The target was Immunity protein 63 domain-containing protein, from Mycobacteriaceae.

Target sequence: MKSLLEFFLHYLDFLYLDPRYHVTDSTTSGDPTTNASLTLTGPLISLELTNDRGQFGFAIAPTALAESPDNWFRATLIRQYLDDYDETNVVSPDETVAWIRSNRDRIEQLFVEGEAEHSCEELINLAKALAIKYFGPPQG

Starting minibinder sequence: SRDLILFTQRLITIYQEQGVKAVNLILDMLEVYARLKGKTVPEMIRLMTADNKDSQDYKNLIRAMIKESPEFKKYYEEYLAQ

Co-folded model of the target and the binder:
Amino acid sequence: MKSLLEFFLHYLDFLYLDPRYHVTDSTTSGDPTTNASLTLTGPLISLELTNDRGQFGFAIAPTALAESPDNWFRATLIRQYLDDYDETNVVSPDETVAWIRSNRDRIEQLFVEGEAEHSCEELINLAKALAIKYFGPPQG
Amino acid sequence: SRDLILFTQRLITIYQEQGVKAVNLILDMLEVYARLKGKTVPEMIRLMTADNKDSQDYKNLIRAMIKESPEFKKYYEEYLAQ
Repeated sequence: MKSLLEFFLHYLDFLYLDPRYHVTDSTTSGDPTTNASLTLTGPLISLELTNDRGQFGFAIAPTALAESPDNWFRATLIRQYLDDYDETNVVSPDETVAWIRSNRDRIEQLFVEGEAEHSCEELINLAKALAIKYFGPPQG
Repeated sequence: SRDLILFTQRLITIYQEQGVKAVNLILDMLEVYARLKGKTVPEMIRLMTADNKDSQDYKNLIRAMIKESPEFKKYYEEYLAQ
């Protein structure tokens, strides 16, 4: 948890200083330096920051649909959808945060009421298409 | 400062929404934030208390932290000794 919080409090001030974003969940696996998560809930989007064995990850969901795990998307997938960004590029966690900081309004607009379900469908389809591209069709 | 006022409100909100199960998260956040600002936790408590001396919500958070966290209680006693 403390490693995750060091990253969070150092880089994510645009979220934790914004009164519209609430820390609504946190988890640990019993190791304070690895395997932790922190969830922030905003009015349009929810974000999950994870530390998986020293690897920081970011997932985003429309807040209205966040109860379903299927509506949580990696920030890199959303970046590919919005910017035609190549997801195979290796980016640091702080570059991912910088992208989210610069594009939070675009991400929120993707998930406004009336568009959020369609946007989730498009992101799910993009994720499926990329899975086929890199791993082949599902085998039954 | 403004950032400290906003950060303190984040801690208050976490406690209001999650209660005593968030005590360890709040303590961890306070310890990490103090380190990032180059301050001790007792120094941070002094600054937060100065900005929130009339806030019942702040007082409720501090009482809960003292009650539920021996580590926070120790920091608070150090603050009082200044």

All structures and outcomes described here were computed, and none was measured in an assay.

## Variant 1: F7I/E31D

Binder F7, in helix 1, lay against target Y16, while E31, in helix 2, formed a salt bridge with target K2. F7I/E31D seemed to leave predicted affinity intact, and the starting sequence remained the working design. Both smaller side chains kept their partners, which probably mattered more than the loss of packing elsewhere, on target H10, L17 and H22.

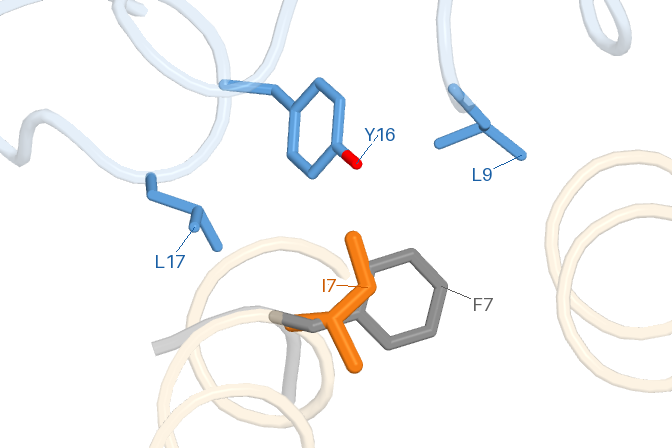
F7I beside target L9, Y16 and L17, with the old side chain in gray, the new in orange and target residues in blue. These views use one predicted model apiece and draw its polar contacts as dashes; the text counts only contacts that most of the models share.

## Variant 2: M29E

Binder M29, in helix 2, rested on target L5. Following M29E, predicted binding was sharply reduced, and the mutation was discarded. E29 found no stable partner, and the binder adopted a different pose. The likely cause was the cost of burying a carboxylate against leucine.

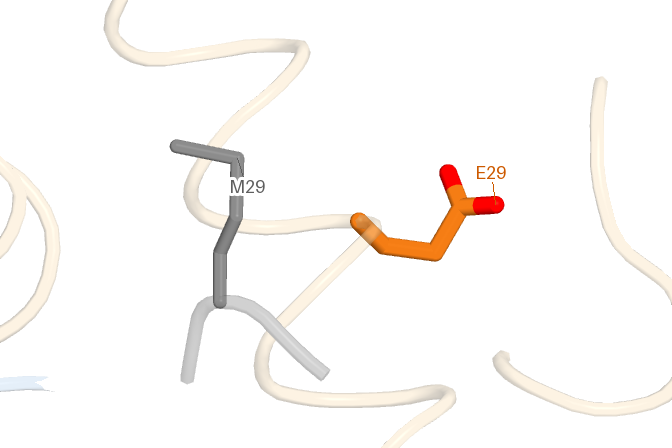
M29E, with the old binder superimposed on the new pose and no target residue near enough to draw.

## Variant 3: L36F

In helix 2, binder L36 touched target L9 and H10. With L36F, modelled binding deteriorated relative to the working design. F36 retained only H10, binder Y33 picked up target L9, and binder D3 and F7 lost target L17 and Y16, respectively. The bulky ring may have disturbed the seating of both helices.

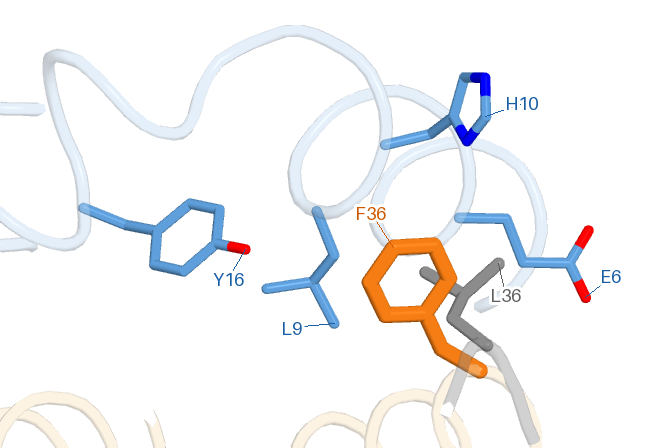
L36F with target E6, L9, H10 and Y16.

## Variant 4: Q18N

Binder Q18, in helix 1, hydrogen-bonded to the backbone of target V23. Q18N appeared to diminish predicted affinity. The bond survived, but binder T13 lost contact with target H22. Perhaps the shorter amide could reach its partner only through an unfavorable shift of the helix.

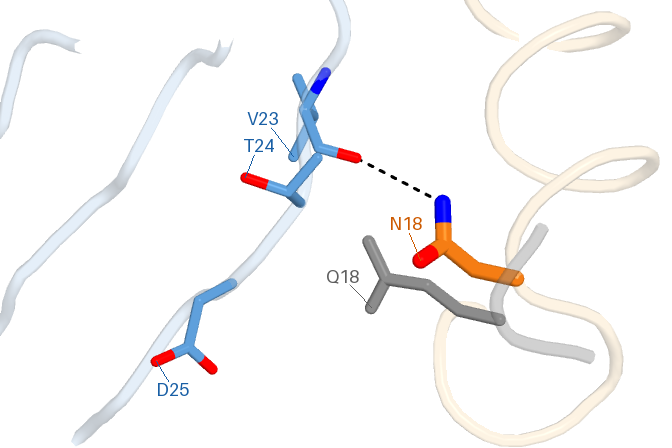
Q18N beside target V23, T24 and D25.

## Variant 5: E31L/V32A

Binder E31 paired with target K2, and its helix 2 neighbor V32 sat among target K2, L5, E6 and L9. After E31L/V32A, computed binding was reduced. L31 made no lasting contact, A32 reached only L5 and E6, and binder D28 also let go of K2. Either the missing salt bridge or the thinner packing could have been responsible.

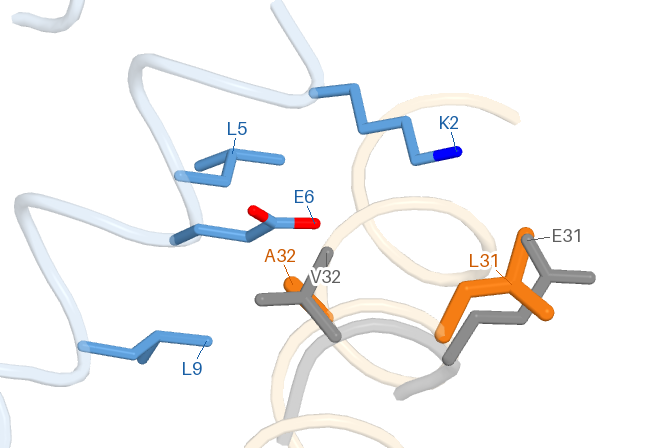
E31L/V32A with target K2, L5, E6 and L9.

## Variant 6: P42V

Binder P42 lay in helix 3 and had no persistent contact with the target. With P42V, predicted binding improved, and this variant became the working design. V42 made no such contact either, so the contacts did not explain the gain. Valine restores a backbone NH that proline lacks and may have steadied the helix.

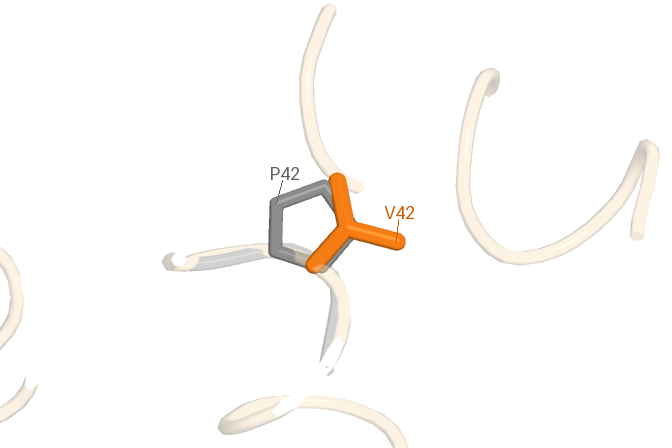
P42V, with no target residue close enough to show.

## Variant 7: L36M

Binder L36 still spanned target L9 and H10. L36M was predicted to diminish affinity, so leucine stayed. Methionine kept both contacts, but binder F7 lost target Y16, as it had with L36F. Leucine's compact, branched shape may have mattered in addition to its hydrophobicity.

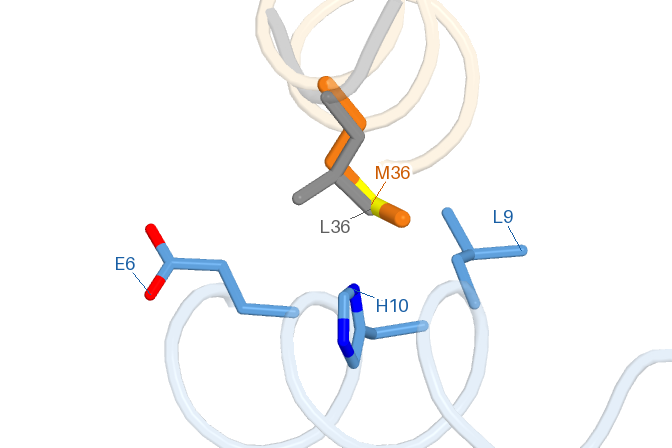
L36M near target E6, L9 and H10.

## Variant 8: D3E/L25R

Binder D3, in helix 1, touched target L17, and L25, in helix 2, met target L5. Following D3E/L25R, expected binding was greatly reduced. The binder could no longer be placed reliably, leaving the new contacts unknown. Arginine's charge beside a nonpolar patch was a plausible cause, although the two mutations were not separated.

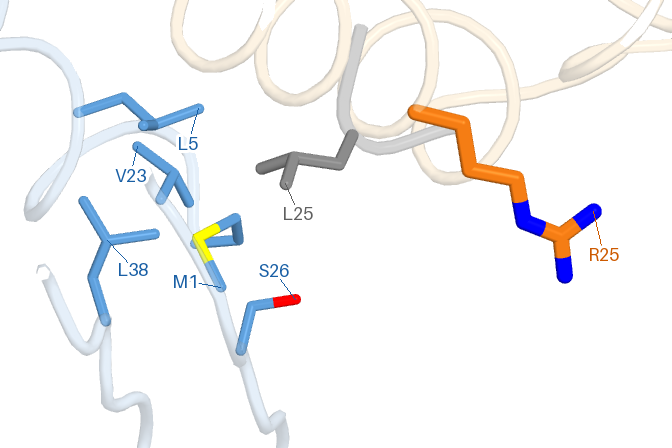
L25R, with the variant overlaid on the earlier pose, among target M1, L5, V23, S26 and L38.

## Variant 9: V20E/M44W

Neither binder V20, in helix 2, nor M44, in helix 3, consistently touched the target. With V20E/M44W, modelled binding improved, and both mutations joined P42V in the working design. The new residues also lacked target partners, but binder Y33 now lay against target L9 and Y16, while binder V32 lost target K2. An indirect adjustment of helix 2 may have improved the nonpolar fit.

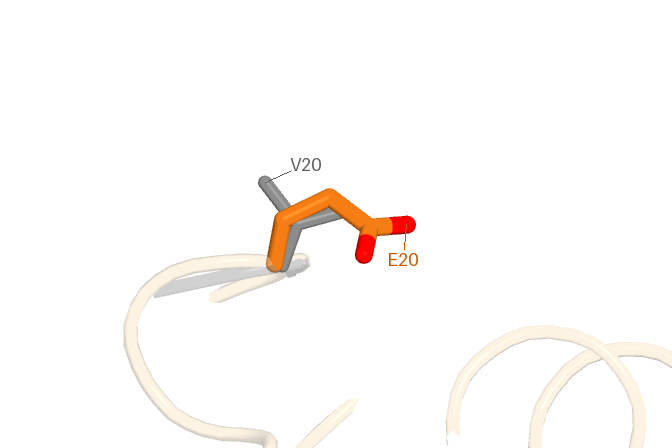
V20E, with no target residue within drawing range.

## Variant 10: V32M

Binder V32 now nestled against target L5, E6 and L9. V32M seemed to lower computed affinity and was not kept. M32 traded L9 for target K2, the salt bridge from binder E31 broke, and binder D28 and M29 lost target K2 and L9, respectively. Together with the alanine variant, this suggested a site sized for valine.

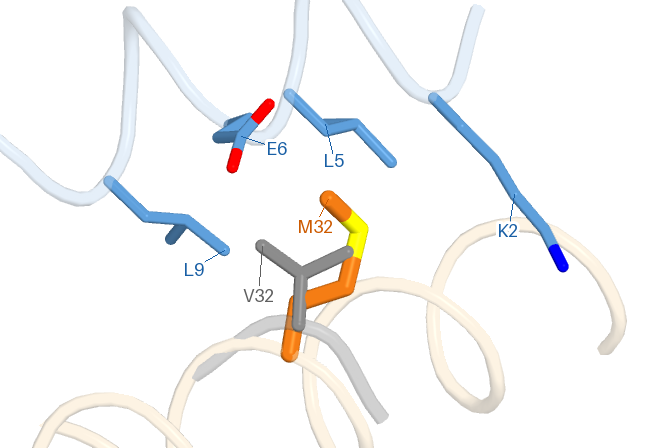
V32M among target K2, L5, E6 and L9.

## Variant 11: D3N/N24D

Binder D3 leaned on target L17, whereas N24, in helix 2, had no regular target partner. Following D3N/N24D, predicted binding was essentially unaltered, and neither mutation was adopted. N3 still met L17 and D24 remained unengaged, suggesting that the contact at position 3 did not require a charge.

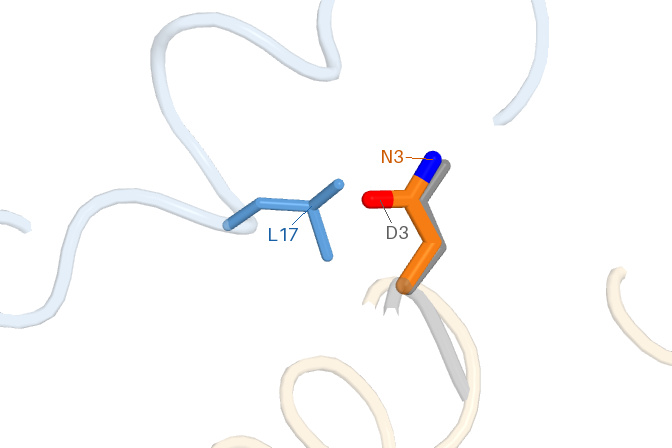
D3N beside target L17.

## Variant 12: L6V/R10V

In helix 1, binder L6 grazed target L17, and R10 lay along target Y16 and P19. With L6V/R10V, modelled binding deteriorated severely. V6 settled against L17, but V10 hardly reached Y16, and binder D3 and F7 lost L17 and Y16, respectively. Two short, β-branched residues a turn apart may have cost both reach and helix stability.

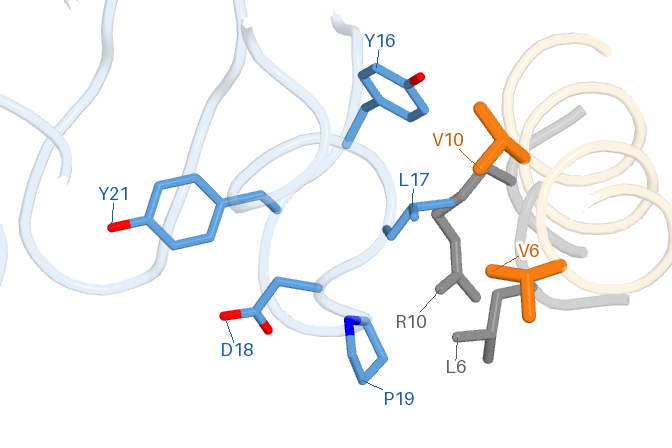
L6V/R10V with target Y16, L17, D18, P19 and Y21.

## Variant 13: R10Q

Binder R10, resting on target Y16 and P19, was next changed alone. R10Q appeared to enhance predicted affinity and entered the working design. Q10 hydrogen-bonded to the backbone of target Y16, Y21 and V23 and packed against target H22, while binder E17 lost its packing there. Glutamine's amide both donates and accepts hydrogen bonds, which probably suited this stretch of backbone better than arginine's donor-only group.

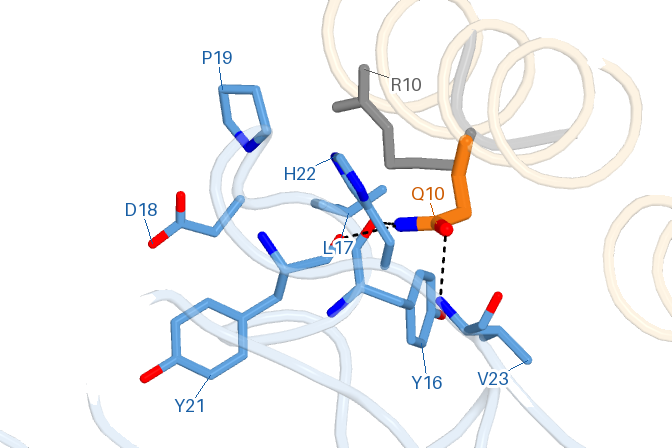
R10Q amid target residues including Y16, P19, Y21, H22 and V23.

## Variant 14: L6M

In the new working design, binder L6 contacted target L17. After L6M, computed binding was about the same, and leucine was retained. M6 reached target P19 as well as L17, but extra packing at this spot apparently added little.

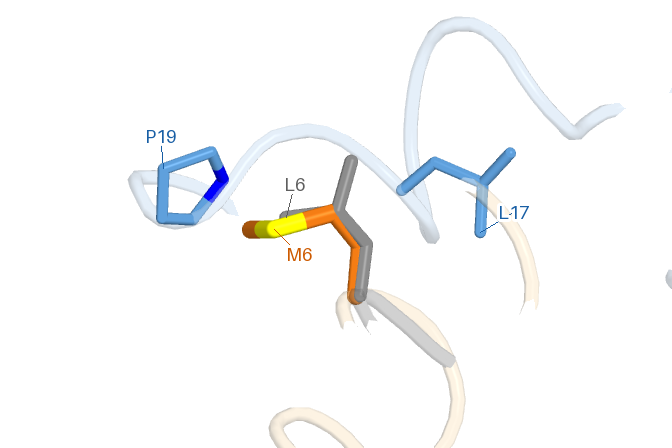
L6M beside target L17 and P19.

## Variant 15: E17H

Binder E17, in helix 1, formed a hydrogen bond with target H22. With E17H, predicted binding held steady, and the working design was unchanged. H17 had no stable target contact, implying that the bond contributed little, as is common when water competes for polar groups.

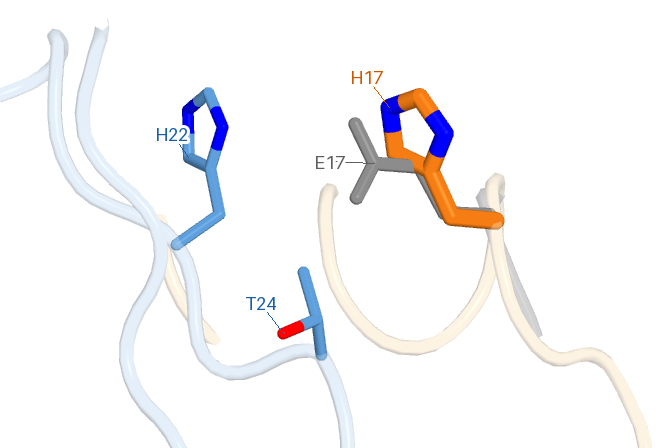
E17H near target H22 and T24.

## Variant 16: Q10E/Y33E

Binder Q10 bonded to the backbone of target Y16, Y21 and V23, while Y33, in helix 2, covered target L9 and Y16. Q10E/Y33E was predicted to diminish affinity drastically, and no trustworthy pose emerged. Charged glutamate cannot donate hydrogen bonds as glutamine does, nor replace an aromatic ring on a nonpolar surface. Either defect, or both, could have explained the loss.

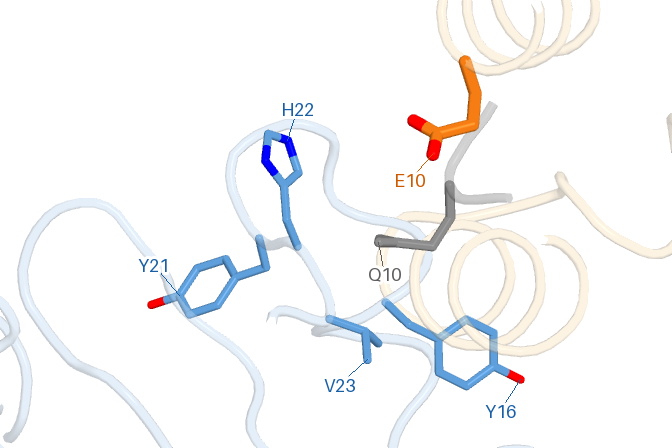
Q10E, with the variant superimposed on the earlier pose, beside target Y16, Y21, H22 and V23.

## Variant 17: L6D

Binder L6 again started out against target L17. Following L6D, expected binding was largely unaltered, and the mutation was set aside. D6 kept the contact, and binder E17 regained its packing on target H22. Tolerance of both aspartate and methionine suggested a partly exposed position on the rim of the interface.

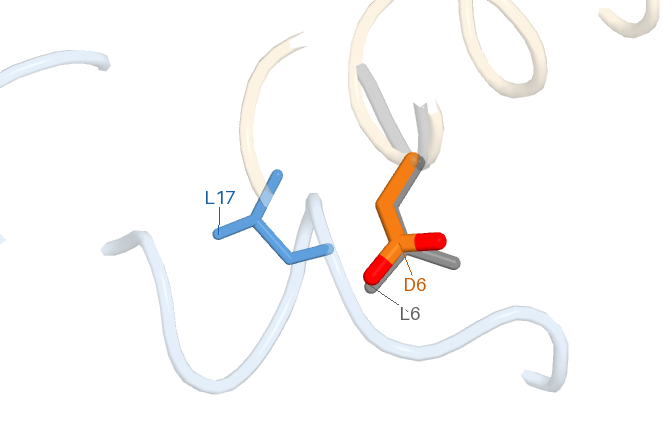
L6D next to target L17.

## Variant 18: W44M

Binder W44, in helix 3, had no sustained target contact. With the reversion W44M, modelled binding held level with the working design, which kept tryptophan. M44 likewise had no target partner. Tryptophan thus looked dispensable by this stage, hinting that V20E had mattered more in their joint gain, although R10Q had since changed the background.

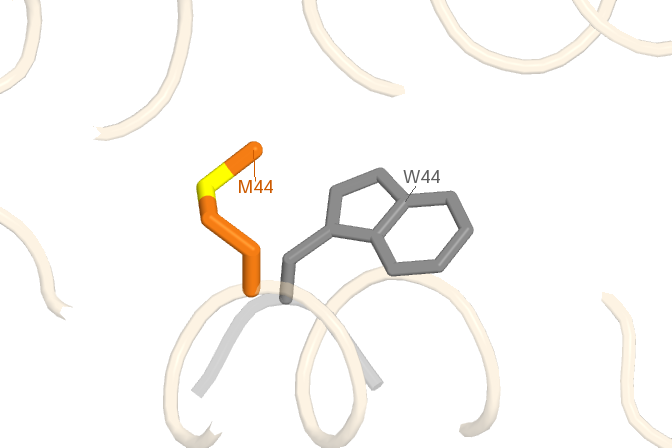
W44M, with no target residue near enough to appear.

## Variant 19: L25I

Binder L25 bridged helical L5 and strand residues S26 and L38 of the target. L25I seemed to preserve predicted affinity and was not carried forward. I25 kept L5 and S26 and exchanged L38 for target M1, so this patch apparently accepted either aliphatic shape.

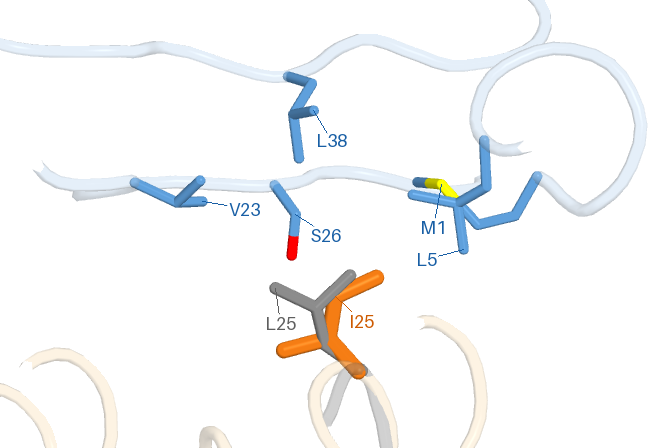
L25I among target M1, L5, V23, S26 and L38.

## The final design and the target's preferences

The best design carried R10Q/V20E/P42V/M44W. It had a confidently modelled interface and was predicted to bind far better than the starting minibinder.

Final sequence: SRDLILFTQQLITIYQEQGEKAVNLILDMLEVYARLKGKTVVEWIRLMTADNKDSQDYKNLIRAMIKESPEFKKYYEEYLAQ

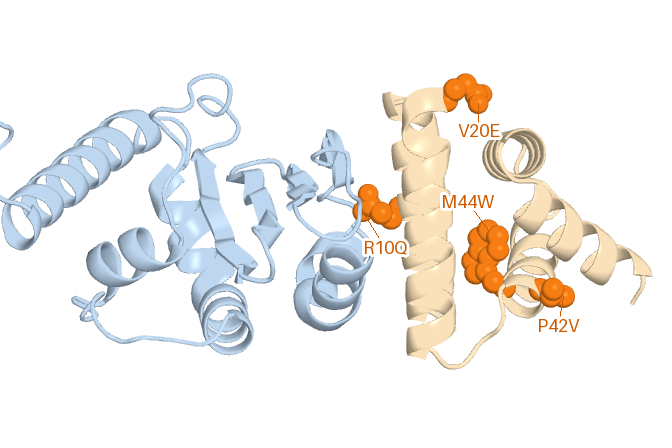
The whole final complex, with the target in pale blue, the binder in pale orange and side chains that differ from the start as orange spheres.

On binder helix 1, the predictions favored neutral amides long enough to reach the target's backbone. Q10 engaged target Y16, Y21 and V23, and was the only gain made at a contacting position. Q18 also bonded to target V23 and fared better than asparagine.

On helix 2, they favored well-fitted hydrophobic side chains over target L5, L9 and Y16: leucine or isoleucine at binder position 25, methionine at 29, valine at 32 and leucine at 36. Binder Y33 joined this surface, though it was never changed alone. Beside it, binder E31 and R35 formed salt bridges with target K2 and E6. Aspartate appeared acceptable at 31, and R35 went untested.

Binder positions 3, 6 and 17 tolerated substitution, and position 7 accepted isoleucine within a double mutation. Positions away from the contact surface also counted, since P42V and V20E/M44W both improved predicted binding.

The predictions disfavored shortening Q18, enlarging V32, reshaping L36 and, more strongly, placing valines at both 6 and 10. The clearest thing to avoid was charge against the target's nonpolar patch: every variant that put it at binder position 25, 29 or 33, alone or with another mutation, fared far worse.